The nanobody studied here covers a patch of the bacterial sensory transduction protein regX3 where helices meet loops, and where greasy side chains lie among charged ones.

Target sequence: MILLLDERQQEELAQYLLERTTKTRTETMCFHLKHNWKQDSPLTEFQEGDLYICLEYRRVIVHEQEIALTIKEFDILLLLIMNPNRVFTYEVIMDLVWNEDYTYYSRKAINNHVCNLRKKLKTEPGDPDYIKSVTGIGYKFALP

Starting nanobody: EVQLVESGGGLVQAGGSLRLSCVASGITYRLNFMAWYRQPPGNERDWVATIVLGTLNYADSVKGRFTVSRDNAKNTLYLQMNSLEPEDTATYYCWDLRNWIWGQGTLVTVSS

Here is the predicted structure of the unmutated complex.
């Protein structure tokens, strides 16, 4: 069976391919790609090395491979990459991502999601560890 | 069926202040993925500010003059606009980045 892309899917593919071309020429830049079908609203995009994130499409791409993240995994990654090198405590992550108070079980829940997230972001053995644990405190997004 | 309704626009003299409100109805949630945009007459819609997971960002043209806040108990996002200039004249929209919903807009006119 041949799957046909709808207009939104075609635009997403075209945007991905465009980003890939510009990424090879723009090694350290975070940029916005204006998308006309959304009333000329800029997209909120992040690029760090081979890691690409688009907020509006909730897309994550590593080494040209789209990565499927759960809602919590995506939101954790987004929080951290928007604030590079800032340490987010377990309590703050629970508040901002879960909208819940920190409890006895919160650290385990956060650690499980981050563990899965880190595995998904590591598509090849040489891939960097973008998300760093700060022992006993929380997590941060580490710029290379 | 989330709906966004902006209010608080109006006519104000240069140097004045105005507070816009954006009330989210339908589904109760924290306003964690929201933005303000504005469309000056005859121009494209411009980004003003964003709040995403507690992180605030502002367009350079409004930094230091505009402040975003929220009241989750009222499901309301605010835009406090100070030191208004005629160039701030526009229809202001709130945008829900998660649900891809625009409000109807509220007109702000700044006279000299």
């Amino acid at each position: 069976m041949i799957l046909l892309l709808d207009e939104r899917q075609q635009e997403e593919l075209a945007q991905y391919l465009l980003e890939r071309t510009t990424k090879t020429r723009t090694e350290t830049m975070c940029f916005h790609l204006k998308h006309n079908w959304k009333q000329d609203s800029p997209l909120t995009e992040f690029q760090e090395g081979d890691l690409y994130i688009c907020l509006e499409y909730r897309r994550v791409i590593v080494h040209e491979q789209e990565i499927a993240l759960t809602i919590k995994e995506f939101d954790i990654l987004l929080l951290l990459i928007m604030n590079p090198n800032r340490v987010f405590t377990y309590e703050v992550i629970m508040d901002l991502v879960w909208n819940e108070d920190y409890t006895y079980y919160s650290r385990k829940a956060i650690n499980n999601h981050v563990c899965n997230l880190r595995k998904k972001l590591k598509t090849e053995p040489g891939d960097p560890d973008y998300i760093k644990s700060v022992t006993g405190i929380g997590y941060k997004f580490a710029l290379p | 069926e989330v709906q966004l309704v902006e209010s608080g626009g109006g006519l104000v003299q240069a140097g004045g202040s105005l507070r816009l409100s954006c009330v989210a109805s339908g589904i109760t949630y924290r306003l964690n993925f929201m933005a303000w945009y504005r469309q000056p007459p005859g121009n494209e819609r411009d980004w003003v500010a964003t709040i995403v997971l507690g992180t605030l960002n502002y367009a350079d043209s409004v930094k230091g003059r505009f402040t975003v806040s929220r009241d989750n108990a009222k499901n309301t996002l605010y835009l406090q606009m100070n030191s208004l200039e005629p160039e701030d004249t526009a229809t202001y929209y709130c945008w829900d980045l998660r649900n891809w919903i625009w409000g109807q807009g509220t007109l702000v006119t700044v006279s000299s």

Every structure and every verdict on binding below comes from computation, and none from experiment. Numbering runs sequentially along each chain, rather than by an antibody scheme. Swaps are always in the binder, whose antigen-binding loops are CDR1, CDR2 and CDR3. Each round is built on, and compared with, the best design so far.

Round 1. What follows from F to Y at position 33, N to S at 99 and W to Q at 100? In CDR1, F33 touches target L55 and D75. In CDR3, N99 has no lasting contact, while W100 lies against target K38, E56 and Y57 and hydrogen-bonds to the E56 backbone.

Prediction: The design ranks worse. Y33 hydrogen-bonds to target D75, but binder R98 loses its salt bridge there. S99 adds no contact and Q100 only touches target E56. The lost contacts may outweigh the new bond.

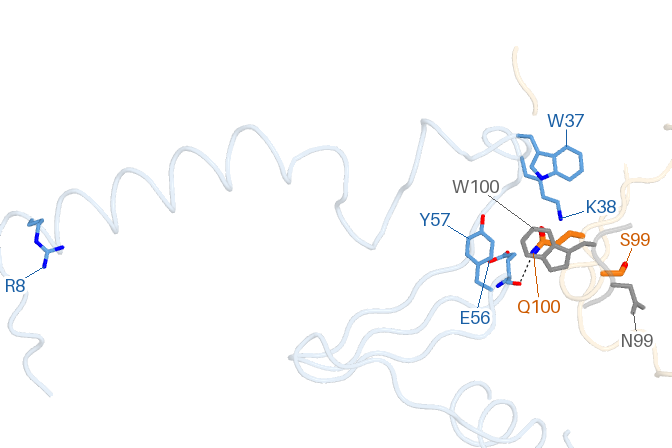
Swaps at 99 and 100 near target K38, E56 and Y57, with old side chains gray, new ones orange and target residues blue. These views use one predicted model apiece and draw its polar contacts as dashes; the text counts only contacts that most of the models share.

Round 2. How about F to I at position 33 with G to A at 54? F33 meets target L55 and D75; G54, in CDR2, grazes target L96.

Prediction: It ranks far worse, with no reliable placement on the target. Losing the ring or restricting glycine's flexible backbone could be responsible.

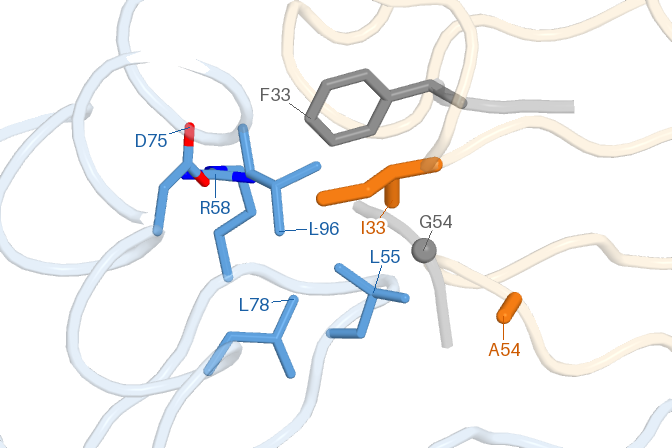
Swaps at 33 and 54 with target L55, D75 and L96.

Round 3. What about F to L at position 33, beside target L55 and D75, with T to N at 55? In CDR2, T55 touches target M82 and hydrogen-bonds to N83.

Prediction: This pair also ranks far worse. The complex is too uncertain to show which swap matters.

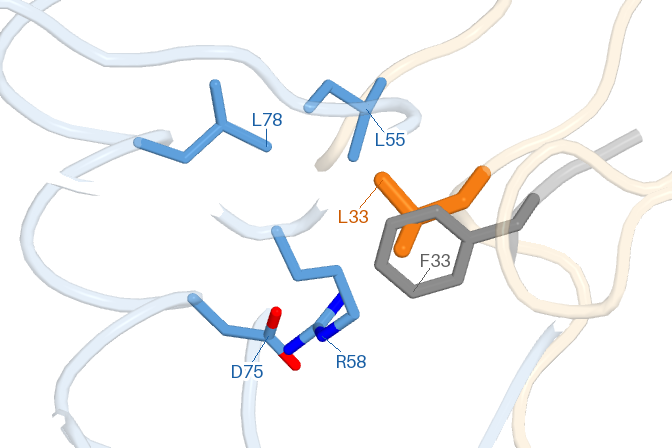
F to L at 33 near target L55 and D75.

Round 4. And F to L at position 33 alone, replacing the ring against target L55 and D75?

Prediction: By itself, the swap ranks far worse and yields no dependable model. Leucine is greasy too, so the site probably needs the size or flatness of a ring.

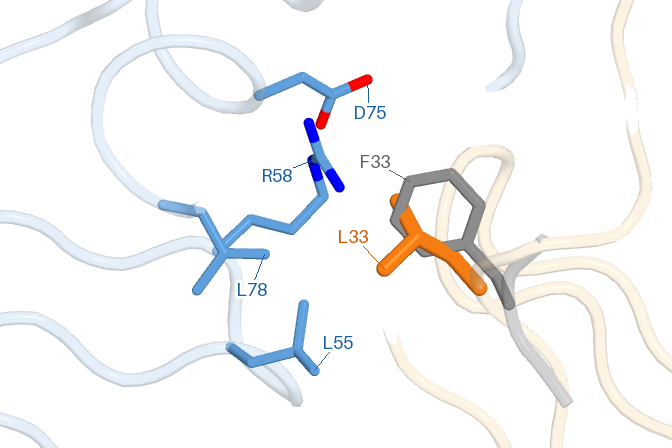
F to L at 33 among target L55, R58, D75 and L78.

Round 5. What does L to V at position 97 do? This CDR3 leucine rests against target L55.

Prediction: The rank is about the same. The binder resettles, V97 touches target L55 and E56, and binder W95 reaches E56. A shorter side chain seems tolerable.

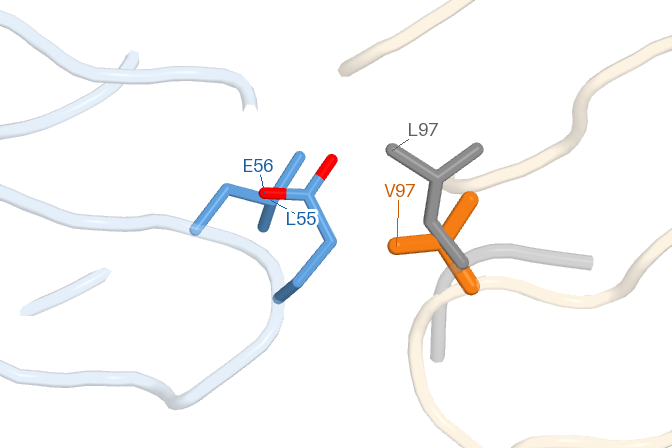
L to V at 97 beside target L55 and E56.

Round 6. How do T to F at position 55, L to I at 56 and W to G at 100 fare? T55 engages target M82 and N83, CDR2 neighbour L56 has no regular partner, and W100 covers target K38, E56 and Y57.

Prediction: Together they rank far worse, without a trustworthy placement. Both replaced contact residues were hydrogen-bonded, so either loss could contribute.

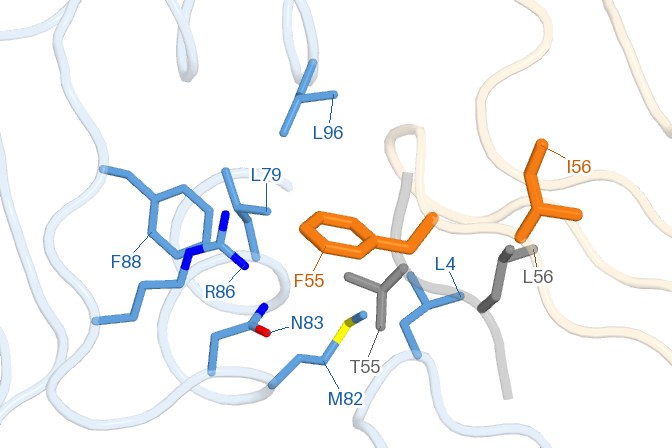
Swaps at 55 and 56 near target M82, N83 and F88.

Round 7. What if F to Y at position 33 and W to Q at 100 join T to F at 55? The old residues touch, respectively, target L55 and D75; K38, E56 and Y57; and M82 and N83.

Prediction: The combination ranks far worse. In a changed orientation, Y33 bonds to target D75, Q100 to the E56 backbone, and F55 meets target L79, N83 and F88. The hydrogen bond to N83 and binder R98's salt bridge are gone, which may explain the drop.

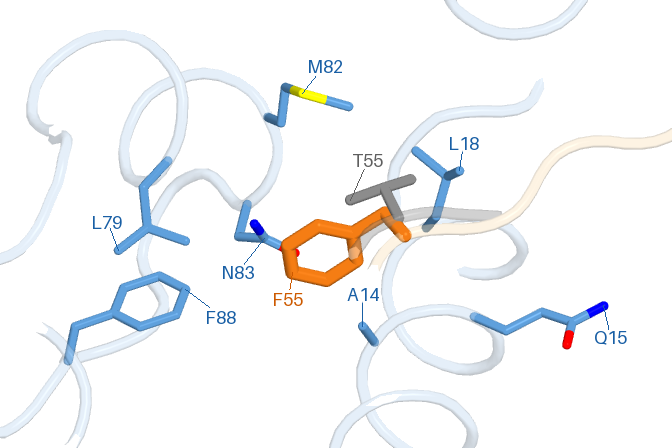
T to F at 55 near target L79, N83 and F88, with the old binder laid onto the new pose.

Round 8. What comes of N to R at position 32 with F to Y at 33? In CDR1, N32 hydrogen-bonds to target N99, and F33 contacts target L55 and D75.

Prediction: This ranks better and becomes the best design so far. The binder repositions, R32 bonds to the backbone of target L96 and V97, and Y33 bonds to D75. Binder L97 gains target E56, while binder R98 loses its salt bridge. Tyrosine plausibly suits the site by keeping the ring and offering the acid a hydroxyl, though the swaps share the credit.

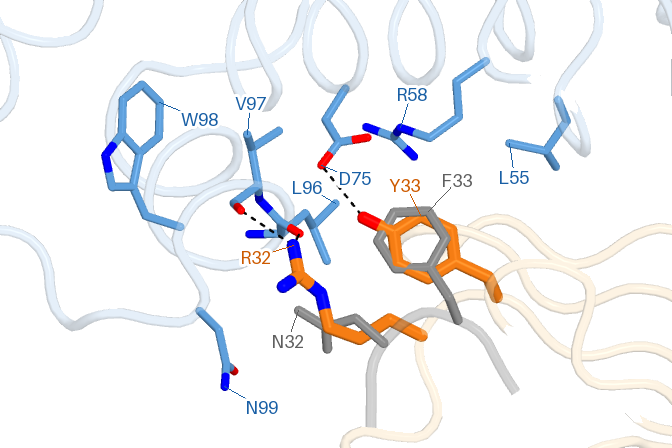
Swaps at 32 and 33 with target D75, L96 and V97.

Round 9. What does T to F at position 55 do alone, given threonine's contacts with target M82 and N83?

Prediction: It ranks far worse, and no credible complex emerges. A bulky ring with no hydrogen-bonding group probably fits this partly polar spot poorly.

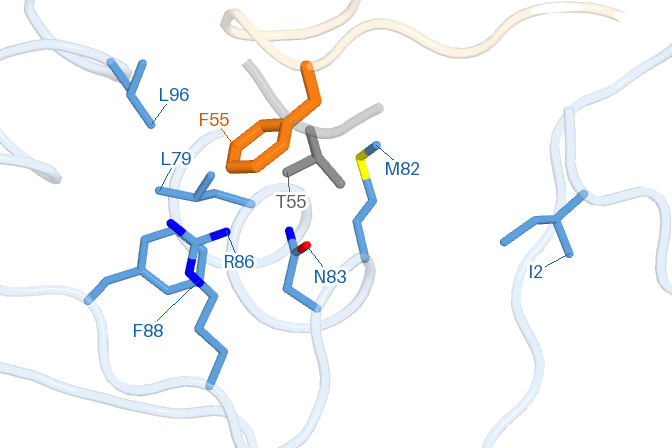
T to F at 55 near target M82, N83 and F88.

Round 10. How about R to N at position 32 with L to P at 56? R32 bonds to the backbone of target L96 and V97; binder L56 has no lasting contact.

Prediction: The rank hardly moves, and neither swap is kept. N32 only brushes target L96, P56 stays unengaged, and a rearrangement adds packing between binder T55 and target N83. Arginine's bonds appear dispensable.

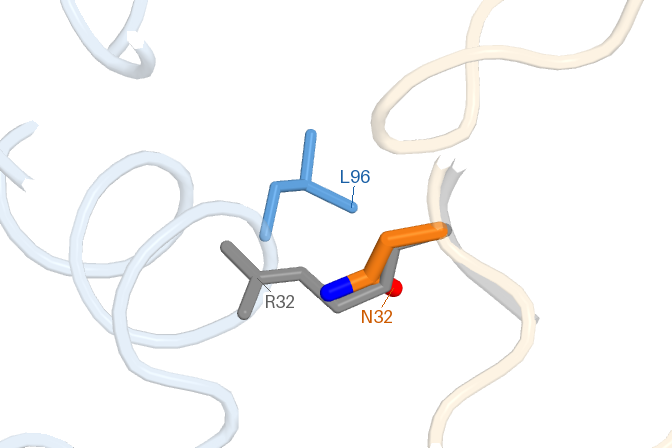
R to N at 32 beside target L96, with the old binder laid onto the new pose.

Round 11. What follows from Y to L at position 33, L to V at 53 and T to F at 55? Y33 bonds to target D75, CDR2's L53 nestles against target D75, L78 and L79, and T55 engages target M82 and N83.

Prediction: The trio ranks far worse and cannot be placed reliably. Leucine at 33 and phenylalanine at 55 each fared badly alone, so little is learned about valine.

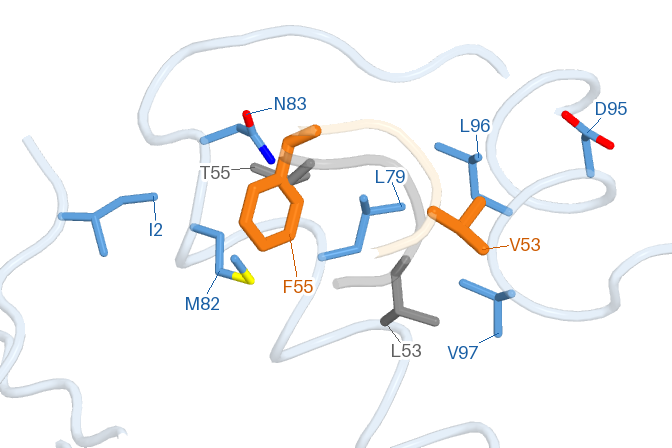
Swaps at 53 and 55 near target L79, M82 and N83, with the variant laid onto the earlier pose.

Round 12. What about L to V at position 53 with L to I at 97? L53 meets target D75, L78 and L79; L97 meets target L55 and E56.

Prediction: These modest swaps rank far worse, leaving the placement uncertain. Since 97 tolerated valine earlier, shortening 53 is the likelier cause, though it is not isolated.

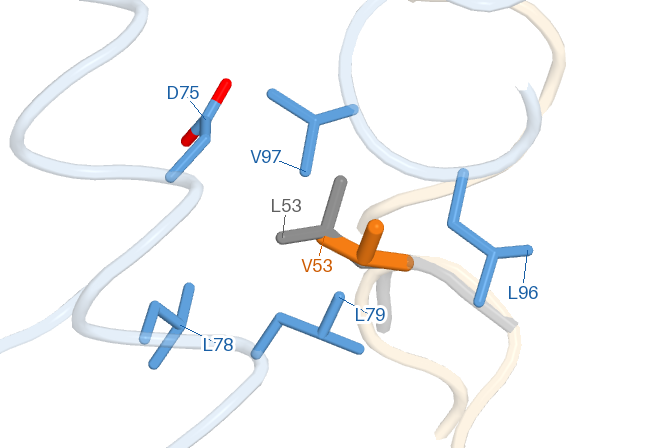
L to V at 53 near target D75, L78 and L79, with the variant laid onto the earlier pose.

Round 13. How do Y to F at position 33, V to I at 52 and N to R at 99 fare? Y33 bonds to target D75, CDR2's V52 touches target L55, L78 and M82, and binder N99 has no regular partner.

Prediction: The result ranks far worse. I52 keeps valine's partners and R99 finds none, while F33 touches target L55 but cannot bond to D75. The binder moves, loosening its R32 and L97 contacts. The missing hydroxyl may be part of the cost.

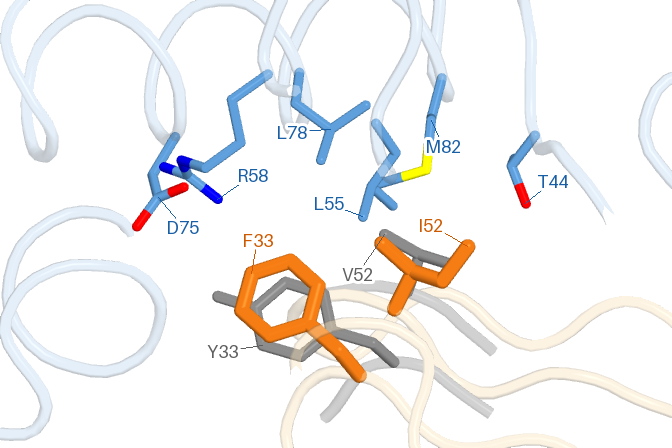
Swaps at 33 and 52 with target L55, D75, L78 and M82.

Round 14. What comes of Y to R at position 33, N to R at 57 and R to I at 98? Y33 bonds to target D75, N57 in CDR2 has no lasting contact, and CDR3's R98 sits near the like-charged target R58.

Prediction: It ranks far worse. In an altered arrangement, R33 forms a salt bridge with target D75 but approaches R58, binder R57 touches target F46, and I98 skims target Q15. The repulsion may simply have moved, with the ring lost too.

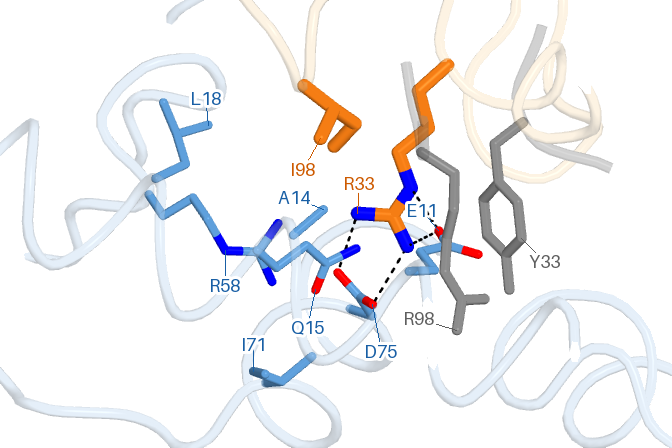
Swaps at 33 and 98 with target Q15, R58 and D75.

Round 15. What about Y to H at position 33 with L to R at 97? Y33 bonds to target D75, and L97 lies against target L55 and E56.

Prediction: This ranks far worse, with no dependable complex. Histidine may be too short, or arginine too bulky and polar.

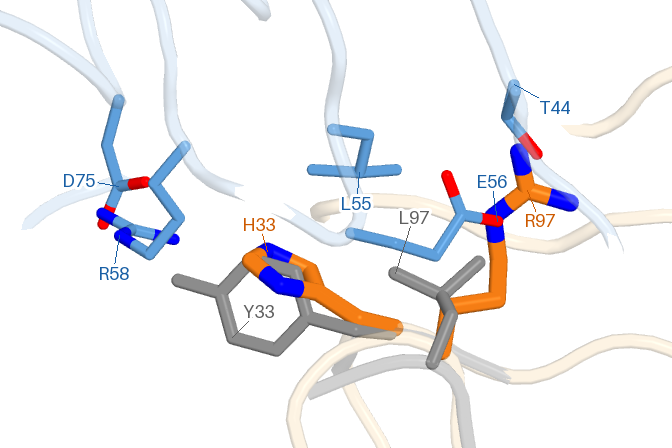
Swaps at 33 and 97 near target L55, E56 and D75, with the variant laid onto the earlier pose.

Round 16. What does N to H at position 57 do, where the binder's asparagine has no regular partner?

Prediction: The swap ranks better and is carried forward. H57 rests on target M82, whose flexible sulfur-bearing side chain likely suits a ring. As the binder adjusts, its T55 trades M82 for packing against target N83 and F88, and its V52 leaves target L55.

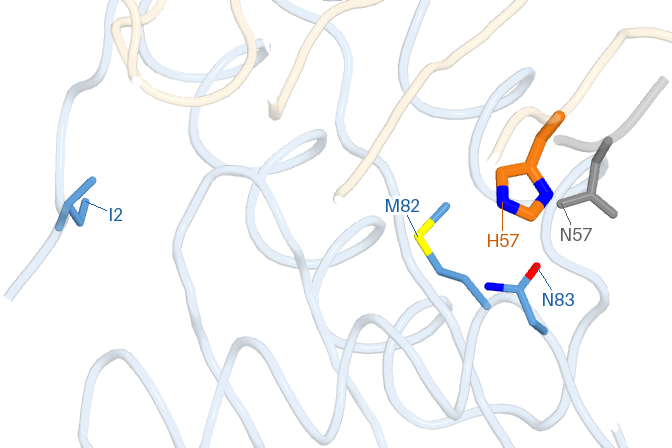
N to H at 57 beside target M82 and N83.

Round 17. What follows from R to N at position 32, L to A at 97 and W to Q at 100? R32 bonds to the backbone of target L96 and V97, and L97 touches target L55 and E56. W100 covers target S41, L43, E56 and Y57, bonding to the E56 backbone.

Prediction: The set ranks better and is kept. N32 only grazes target L96, but A97 retains leucine's partners and Q100 keeps the backbone bond. Binder Y33 gains target L55 and L78, and binder W95 hydrogen-bonds to E56. Smaller side chains may allow a closer fit, though no single swap can be credited and Q100 also appeared in designs that ranked worse.

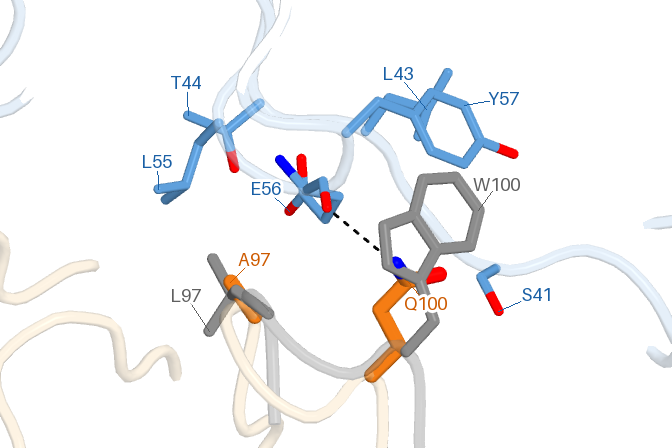
Swaps at 97 and 100 near target L55, E56 and Y57.

This design is the overall best. It ranks far better than the start, has a confidently predicted interface, and differs by Y33, H57, A97 and Q100.

Final nanobody: EVQLVESGGGLVQAGGSLRLSCVASGITYRLNYMAWYRQPPGNERDWVATIVLGTLHYADSVKGRFTVSRDNAKNTLYLQMNSLEPEDTATYYCWDARNQIWGQGTLVTVSS

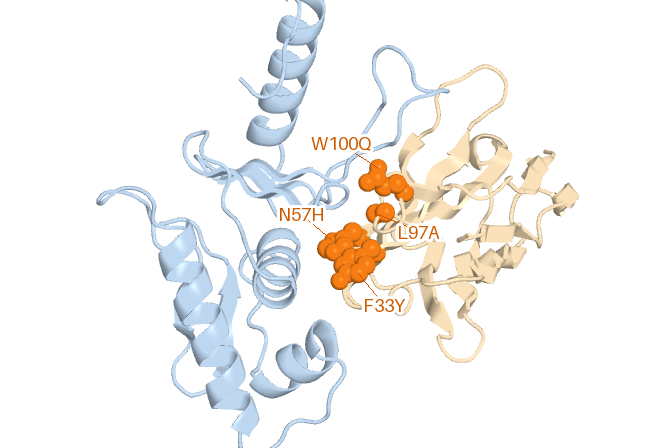
The final complex, with the target pale blue, the binder pale orange and side chains changed from the start as orange spheres.

For this target, the predictions favor an aromatic ring at binder position 33, preferably tyrosine, which lies against target L55 and L78 and bonds to D75. They favor greasy V52 and L53 over target L78, L79 and M82, a small polar T55 at target N83, and histidine at 57 against M82. Around target E56, they favor hydrogen bonds from binder W95 and Q100 with a small A97, though the last two were only tested together in the best-ranked design.

They argue most clearly against leucine at binder position 33 and phenylalanine at 55. Shortening 53, or putting arginine at 33 or 97, also looks risky, although those swaps never came alone.